Substitutions in a nanobody designed against YxiS

The target is YxiS from Bacillota: MNDKDKIIIDNYQQNEKMMILVFAQWCVNNDLDPLEVYYKAYPHQQQNKVLEEMTEQTVAKEEADFIATETVLQALQLFGNDDLAFTVQEEAENFIKRSHK

The starting nanobody, numbered sequentially along its chain, is: QVQLQESGGGLVQPGGSLRLSCAASGDILRFITEGWYRQAPGHQRELVAVKVLGRISLYTESVKGRFTISRDNARKMVYLQMNSLKPEDTAVYYCNALVVIEEDGEEVLQFYWGQGTQVTVSS

The predicted pose of the binder on its target:
């Protein structure tokens, strides 16, 4: 991470929206509810308004560009959201199990 | 190598308009975010406008209704149309993108910044 990337992290309010939107669209693309996945990572958190707003801005997976799981993991880690990244990894592993059945 | 290059800055009177352009070059697989930040003397750099996943535009509150971010996919250009400019919009404006590139056979997520372009709004 270079010095310019640190500036982006320091503006994290807007970075939170960007990160959550990328996460939420990945969920929709994989037939997951972004709220359900998010609260799996944060089971004690109540009413995340940013999550709700960003989820409303997602599009159907048929209209969205592909988002690789690795891209979402890297984005979440870059914005400092390692707990959500771990949950995304678990959900991705579950896709593999379901697709083989 | 990915490079971002801004243009379109300058001196303008209050109420005027400018269009900033950002040209991206290099082997970019896809854009995750692309947008504009600005920094006035003595202030932190702040997000002005960003397109997320090529679809959703987010703006800082002070520019909503006055600034519009857009993309020309054919020319690989991102624009910031700035209308109704005010002295408080005076800053260096930086193009920024979060992109997927290929590095050693792997897809890697990376930030890139332009060098900045000065916008000065004064009577």
């Amino acid at each position: 991470m270079n010095d310019k990337d640190k500036i982006i992290i320091d503006n994290y309010q807007q970075n939170e929206k960007m990160m959550i939107l990328v996460f939420a669209q990945w969920c929709v693309n994989n037939d997951l509810d972004p709220l359900e996945v998010y609260y799996k990572a944060y089971p004690h958190q109540q009413q995340n308004k940013v999550l709700e707003e960003m989820t409303e801005q997602t599009v159907a997976k048929e209209e969205a560009d592909f988002i690789a799981t690795e891209t979402v993991l890297q984005a979440l880690q870059l914005f400092g959201n390692d707990d959500l990244a771990f949950t995304v990894q678990e959900e991705a592993e579950n896709f593999i199990k379901r697709s083989h059945k | 190598q990915v490079q971002l290059q801004e243009s379109g800055g300058g001196l303008v009177q209050p109420g005027g308009s400018l269009r900033l352009s950002c040209a991206a070059s290099g082997d970019i697989l896809r854009f995750i975010t692309e947008g504009w930040y600005r920094q006035a003397p003595g202030h932190q750099r702040e997000l002005v406008a960003v397109k997320v996943l090529g679809r959703i535009s987010l703006y800082t509150e002070s520019v909503k209704g006055r600034f519009t971010i857009s993309r020309d996919n054919a020319r690989k250009m991102v624009y910031l149309q700035m209308n109704s400019l005010k002295p408080e919009d005076t800053a260096v404006y930086y193009c920024n993108a979060l992109v997927v590139i290929e590095e050693d056979g792997e897809e890697v997520l990376q930030f890139y910044w332009g060098q900045g372009t000065q916008v000065t709004v004064s009577s």

All structures and effects on binding are computed rather than measured, and may be mistaken.

1. L58F+Y59R ranks lower than the starting design, which remains the baseline. In the binder's CDR2, L58 lies against target M18, whereas F58 meets target Q57 in an altered pose. Binder Y59 only grazes target Q14, and R59 finds no lasting partner. Exchanging a nonpolar methionine contact for a polar neighbour may explain the decline.

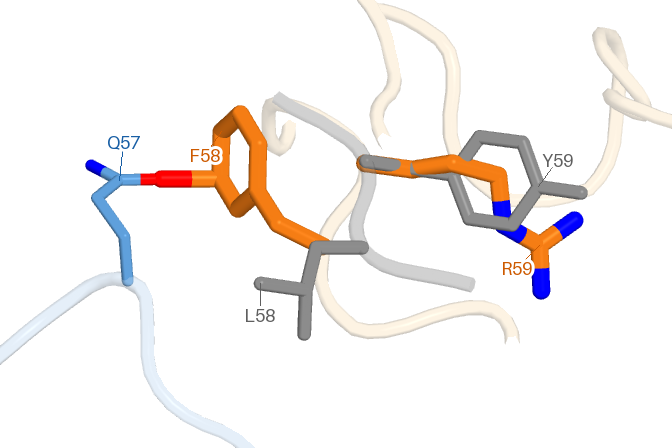
L58F+Y59R near target Q57, with the old binder laid onto the new pose, old side chains in gray, new ones in orange and the target in blue. Throughout, dashed lines are the polar contacts of just the one model drawn; the text follows the consensus of the predictions, so the two can differ.

2. N96K+L109I is far inferior by the score and is discarded. In the baseline's CDR3, N96 brushes target I8, while L109 rests on target Q74 and A75 and makes a backbone hydrogen bond to Q74. The variant cannot be placed reliably. A charge beside nonpolar I8, or isoleucine's branching near the backbone, could be responsible.

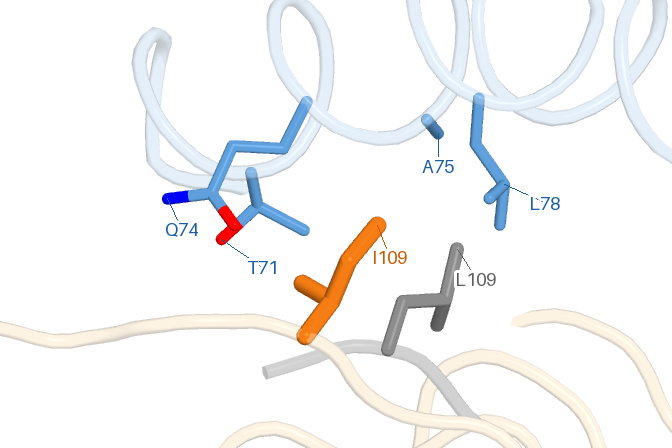
L109I with target T71, Q74, A75 and L78.

3. With V52M+L58R, predicted binding is much weaker, and the baseline stands. Both original CDR2 residues touch target M18, and V52 also reaches target L21. No dependable pose emerges, perhaps because this hydrophobic patch accommodates a longer methionine or a charged arginine poorly.

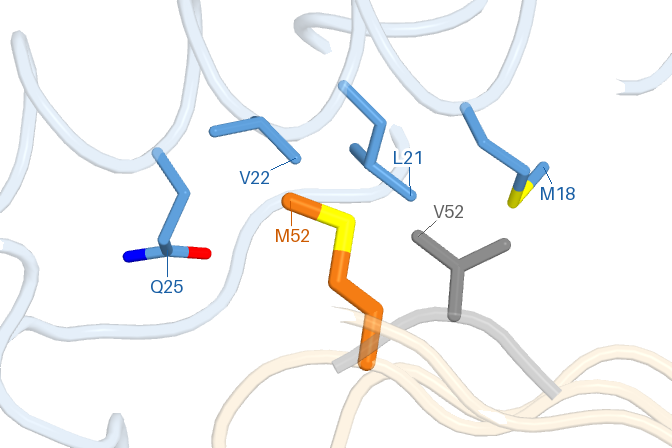
V52M with target M18, L21, V22 and Q25.

4. E107N+V108L ranks higher and becomes the baseline. In CDR3, N107 sheds a negative charge but keeps the backbone hydrogen bond to target Q74, which position 108 still only skims. These local contacts do not explain the gain. It may arise elsewhere: binder R30 gains a salt bridge to target D65, and framework Q44 and L47 reach target I8 and M18, although binder F111 leaves target F79.

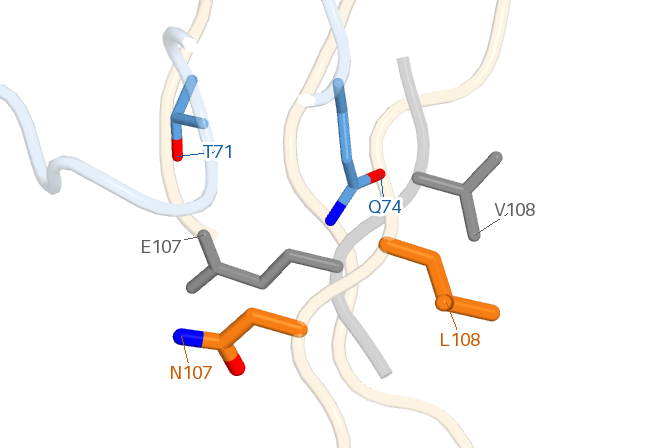
E107N+V108L with target T71 and Q74.

5. R30G+N107K is predicted to be very damaging and is dropped. Binder K107 retains the backbone bond to target Q74, but glycine in CDR1 removes the salt bridge to target D65. Framework contacts with target I7, I8 and N11 also disappear. Losing an attachment while making CDR1 more flexible is a plausible cause, though lysine's charge may contribute.

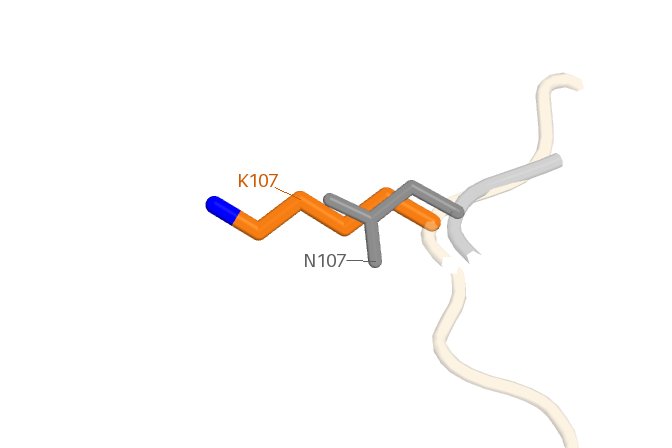
N107K, with the old binder laid onto the new pose and no target residue near enough to draw.

6. V52Y+L58W ranks far lower, leaving the baseline in place. Binder V52 and L58 together cover K17, M18 and L21 on a target helix. With two large aromatic rings in their place, the pose becomes uncertain, which suggests crowding where compact aliphatic side chains had fitted.

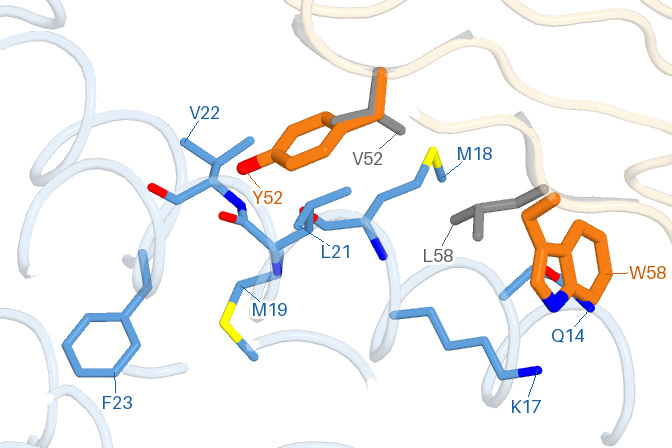
V52Y+L58W laid onto the earlier pose, with target Q14, K17, M18, M19, L21, V22 and F23.

7. Predicted binding is much weaker for V52S+N107D, which is set aside. No reliable complex is obtained. Small, polar serine would cover target M18 and L21 less well than valine, and aspartate restores a negative charge at the binder position bonded to target Q74. Together with variants 3 and 6, this suggests that both size and hydrophobicity matter at binder position 52.

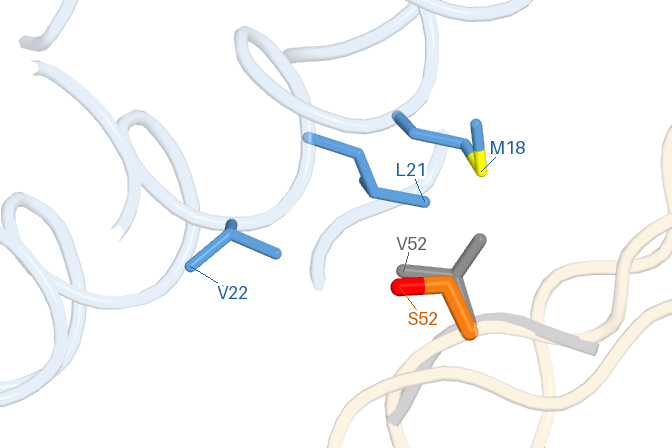
V52S laid onto the earlier pose, with target M18, L21 and V22.

8. R30Q+F111D is superior by the score, and both substitutions are carried forward. Binder Q30 replaces the salt bridge to target D65 with a hydrogen bond to the backbone of target F66. In CDR3, F111 had leaned on target L78, whereas D111 has no persistent contact. A neutral amide may suit this target loop, and aspartate may be comfortable in solvent, but their contributions cannot be separated.

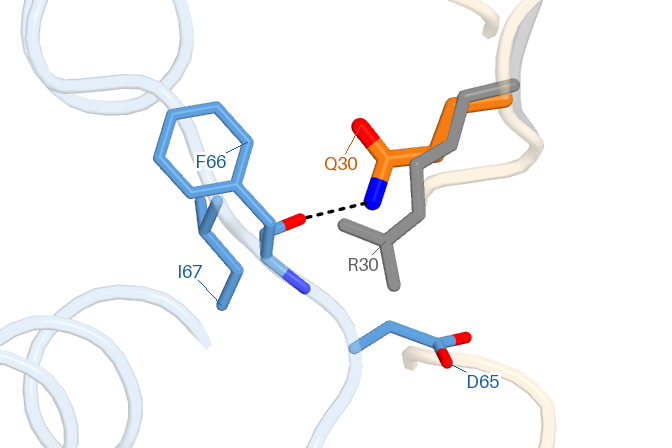
R30Q with target D65, F66 and I67.

9. Q30L+L109V ranks much lower and is not kept. Leucine's side chain cannot reproduce the hydrogen bond from binder Q30 to target F66, and valine shortens the side chain lying on target Q74 and A75. Either could matter, since the variant has no trustworthy pose to inspect.

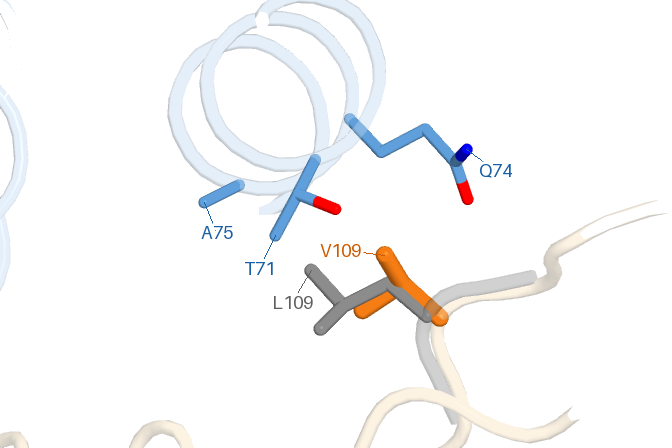
L109V laid onto the earlier pose, with target T71, Q74 and A75.

10. T33I+G54S is predicted to be advantageous and gives the new baseline. In CDR1, T33 touches target M18, while I33 spans both M18 and target F79. Binder position 54 makes no stable contact before or after. Replacing a hydroxyl with more hydrocarbon between two nonpolar residues is the likelier explanation, although serine could also restrain CDR2.

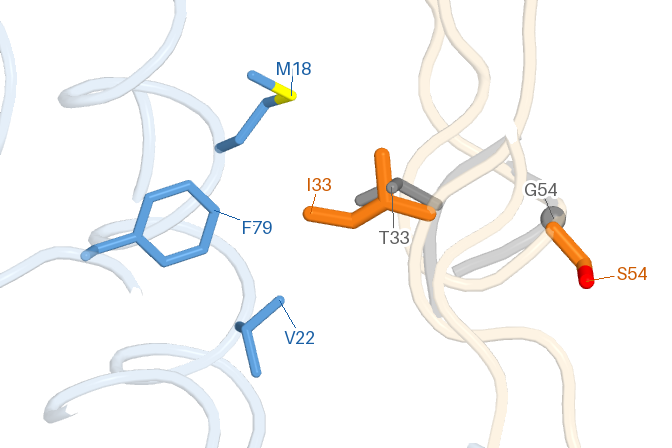
T33I+G54S with target M18, V22 and F79.

11. I56L+L109Y is greatly inferior by the score, so the baseline holds. Binder I56 sits against target L21 and Q57, and binder L109 against target Q74 and A75. The variant's placement is unresolved. Tyrosine may be too bulky for that helix surface, and leucine's different branching may disturb the CDR2 fit.

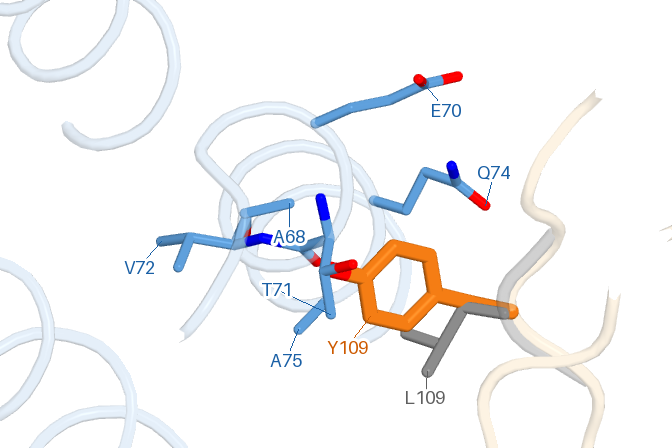
L109Y laid onto the earlier pose, with target A68, E70, T71, V72, Q74 and A75.

12. For V100N+L109V, predicted binding is weaker, and neither substitution is retained. In CDR3, N100 keeps valine's contact with target T71 and adds a hydrogen bond. V109 preserves leucine's contacts and also touches T71. Although binder L98 gains target F79, binder I32, I33 and V52 lose target V22, F79 and M18, respectively. The new hydrogen bond apparently does not repay this lost hydrophobic packing.

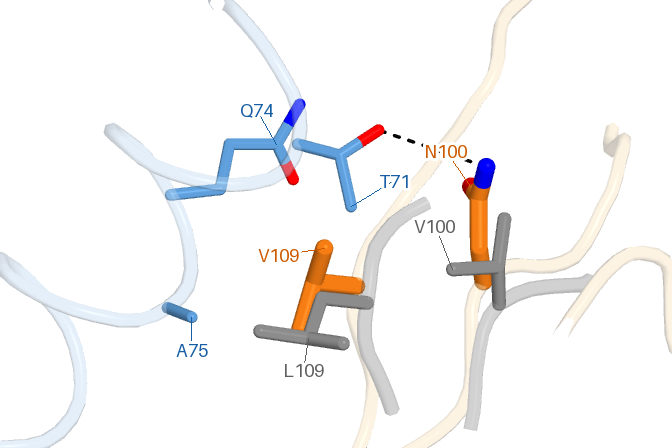
V100N+L109V with target T71, Q74 and A75.

13. I33P+L53F ranks far lower and is rejected. Binder P33 holds target M18 but gives up F79. In CDR2, F53 keeps leucine's contacts with target V22, Q25 and I67 and adds D65, to which binder S54 now hydrogen-bonds. Framework contacts with target I7 and N11 are lost. Proline's backbone constraint or the larger ring may shift the binder away from them.

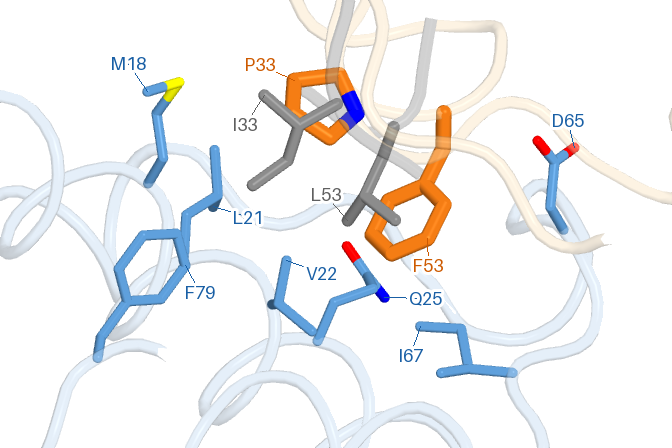
I33P+L53F with target M18, L21, V22, Q25, D65, I67 and F79.

14. L58Y+N107T is inferior by the score, and the baseline is unchanged. Binder Y58 still covers target K17 and M18 and extends to M54, while binder T107 maintains the backbone bond to target Q74. However, binder H43 and I56 part from target I7 and Q57. As with the other replacements of L58, extra bulk may be unsettling the fit.

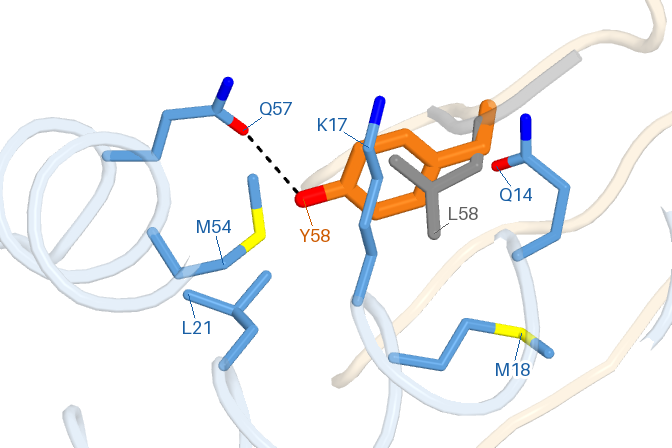
L58Y with target Q14, K17, M18, L21, M54 and Q57.

15. L53H+V100N is predicted to be highly damaging and is not adopted. Binder H53 keeps leucine's target neighbours, V22, Q25 and I67, and N100 again hydrogen-bonds to target T71. Gains elsewhere include a salt bridge from binder R55 to target E63, but framework contacts with target I7 and N11 vanish. Burying polar groups where leucine and valine had sat may cost more than the new bonds return.

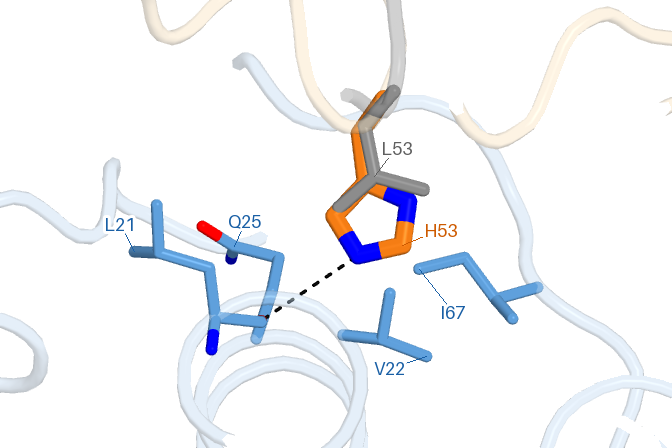
L53H with target L21, V22, Q25 and I67.

16. I56F+L109H ranks much lower and is discarded. Binder F56 stays on target L21 but trades Q57 for T58 and V59. Binder H109 hydrogen-bonds to target T71 and touches E70 and Q74, losing both A75 and the backbone bond to Q74. CDR1 contacts with target V22 and F79 lapse, and binder K64 approaches the like-charged target K17. The rings appear to displace the binder from a better-matched arrangement.

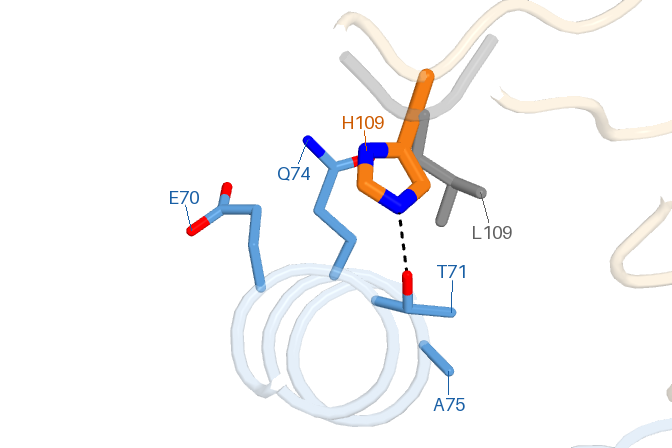
L109H with target E70, T71, Q74 and A75.

The best design overall is variant 10, which carries R30Q+T33I+G54S+E107N+V108L+F111D. It ranks far higher than the start, and its interface is predicted with confidence.

Its sequence is: QVQLQESGGGLVQPGGSLRLSCAASGDILQFIIEGWYRQAPGHQRELVAVKVLSRISLYTESVKGRFTISRDNARKMVYLQMNSLKPEDTAVYYCNALVVIEEDGENLLQDYWGQGTQVTVSS

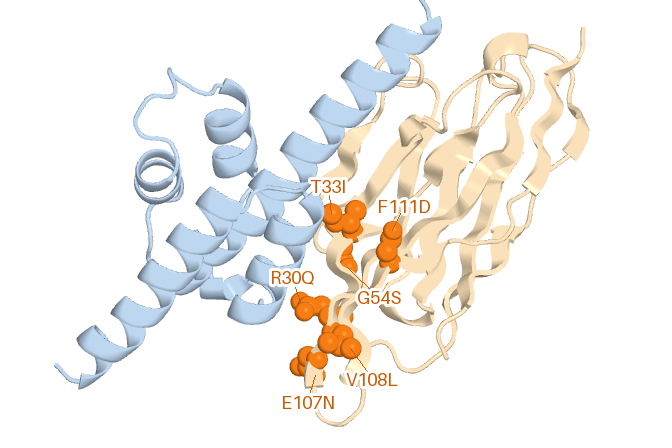
The final complex, with the target pale blue, the binder pale orange and side chains that differ from the start as orange spheres.

Against YxiS, the predictions favor an aliphatic binder surface over target M18, L21 and V22. CDR2 supplies V50, V52, L53, I56 and L58, and CDR1 adds I32 and I33, the latter also reaching target F79. Along the target helix bearing T71, Q74, A75 and L78, they favor nonpolar L98, V100 and L109 in CDR3, with backbone hydrogen bonds from N107 and L109 to target Q74. Polar attachments complete the interface: binder Q30 bonds to the backbone of target F66, and the backbones of framework R45 and L47 bond to target N11 while their neighbours cover target I7 and I8.

Because substitutions come in pairs, preferences at single positions remain inferences. The predictions disfavor rings at binder positions 52, 53, 56, 58 and 109, polar or charged residues within the hydrophobic patch, proline at 33, and loss of a hydrogen-bonding side chain at 30. Even conservative replacements of L109 accompany lower ranks, and added hydrogen bonds or salt bridges bring no net predicted benefit where central packing or the framework's hold on target I7 and N11 is lost.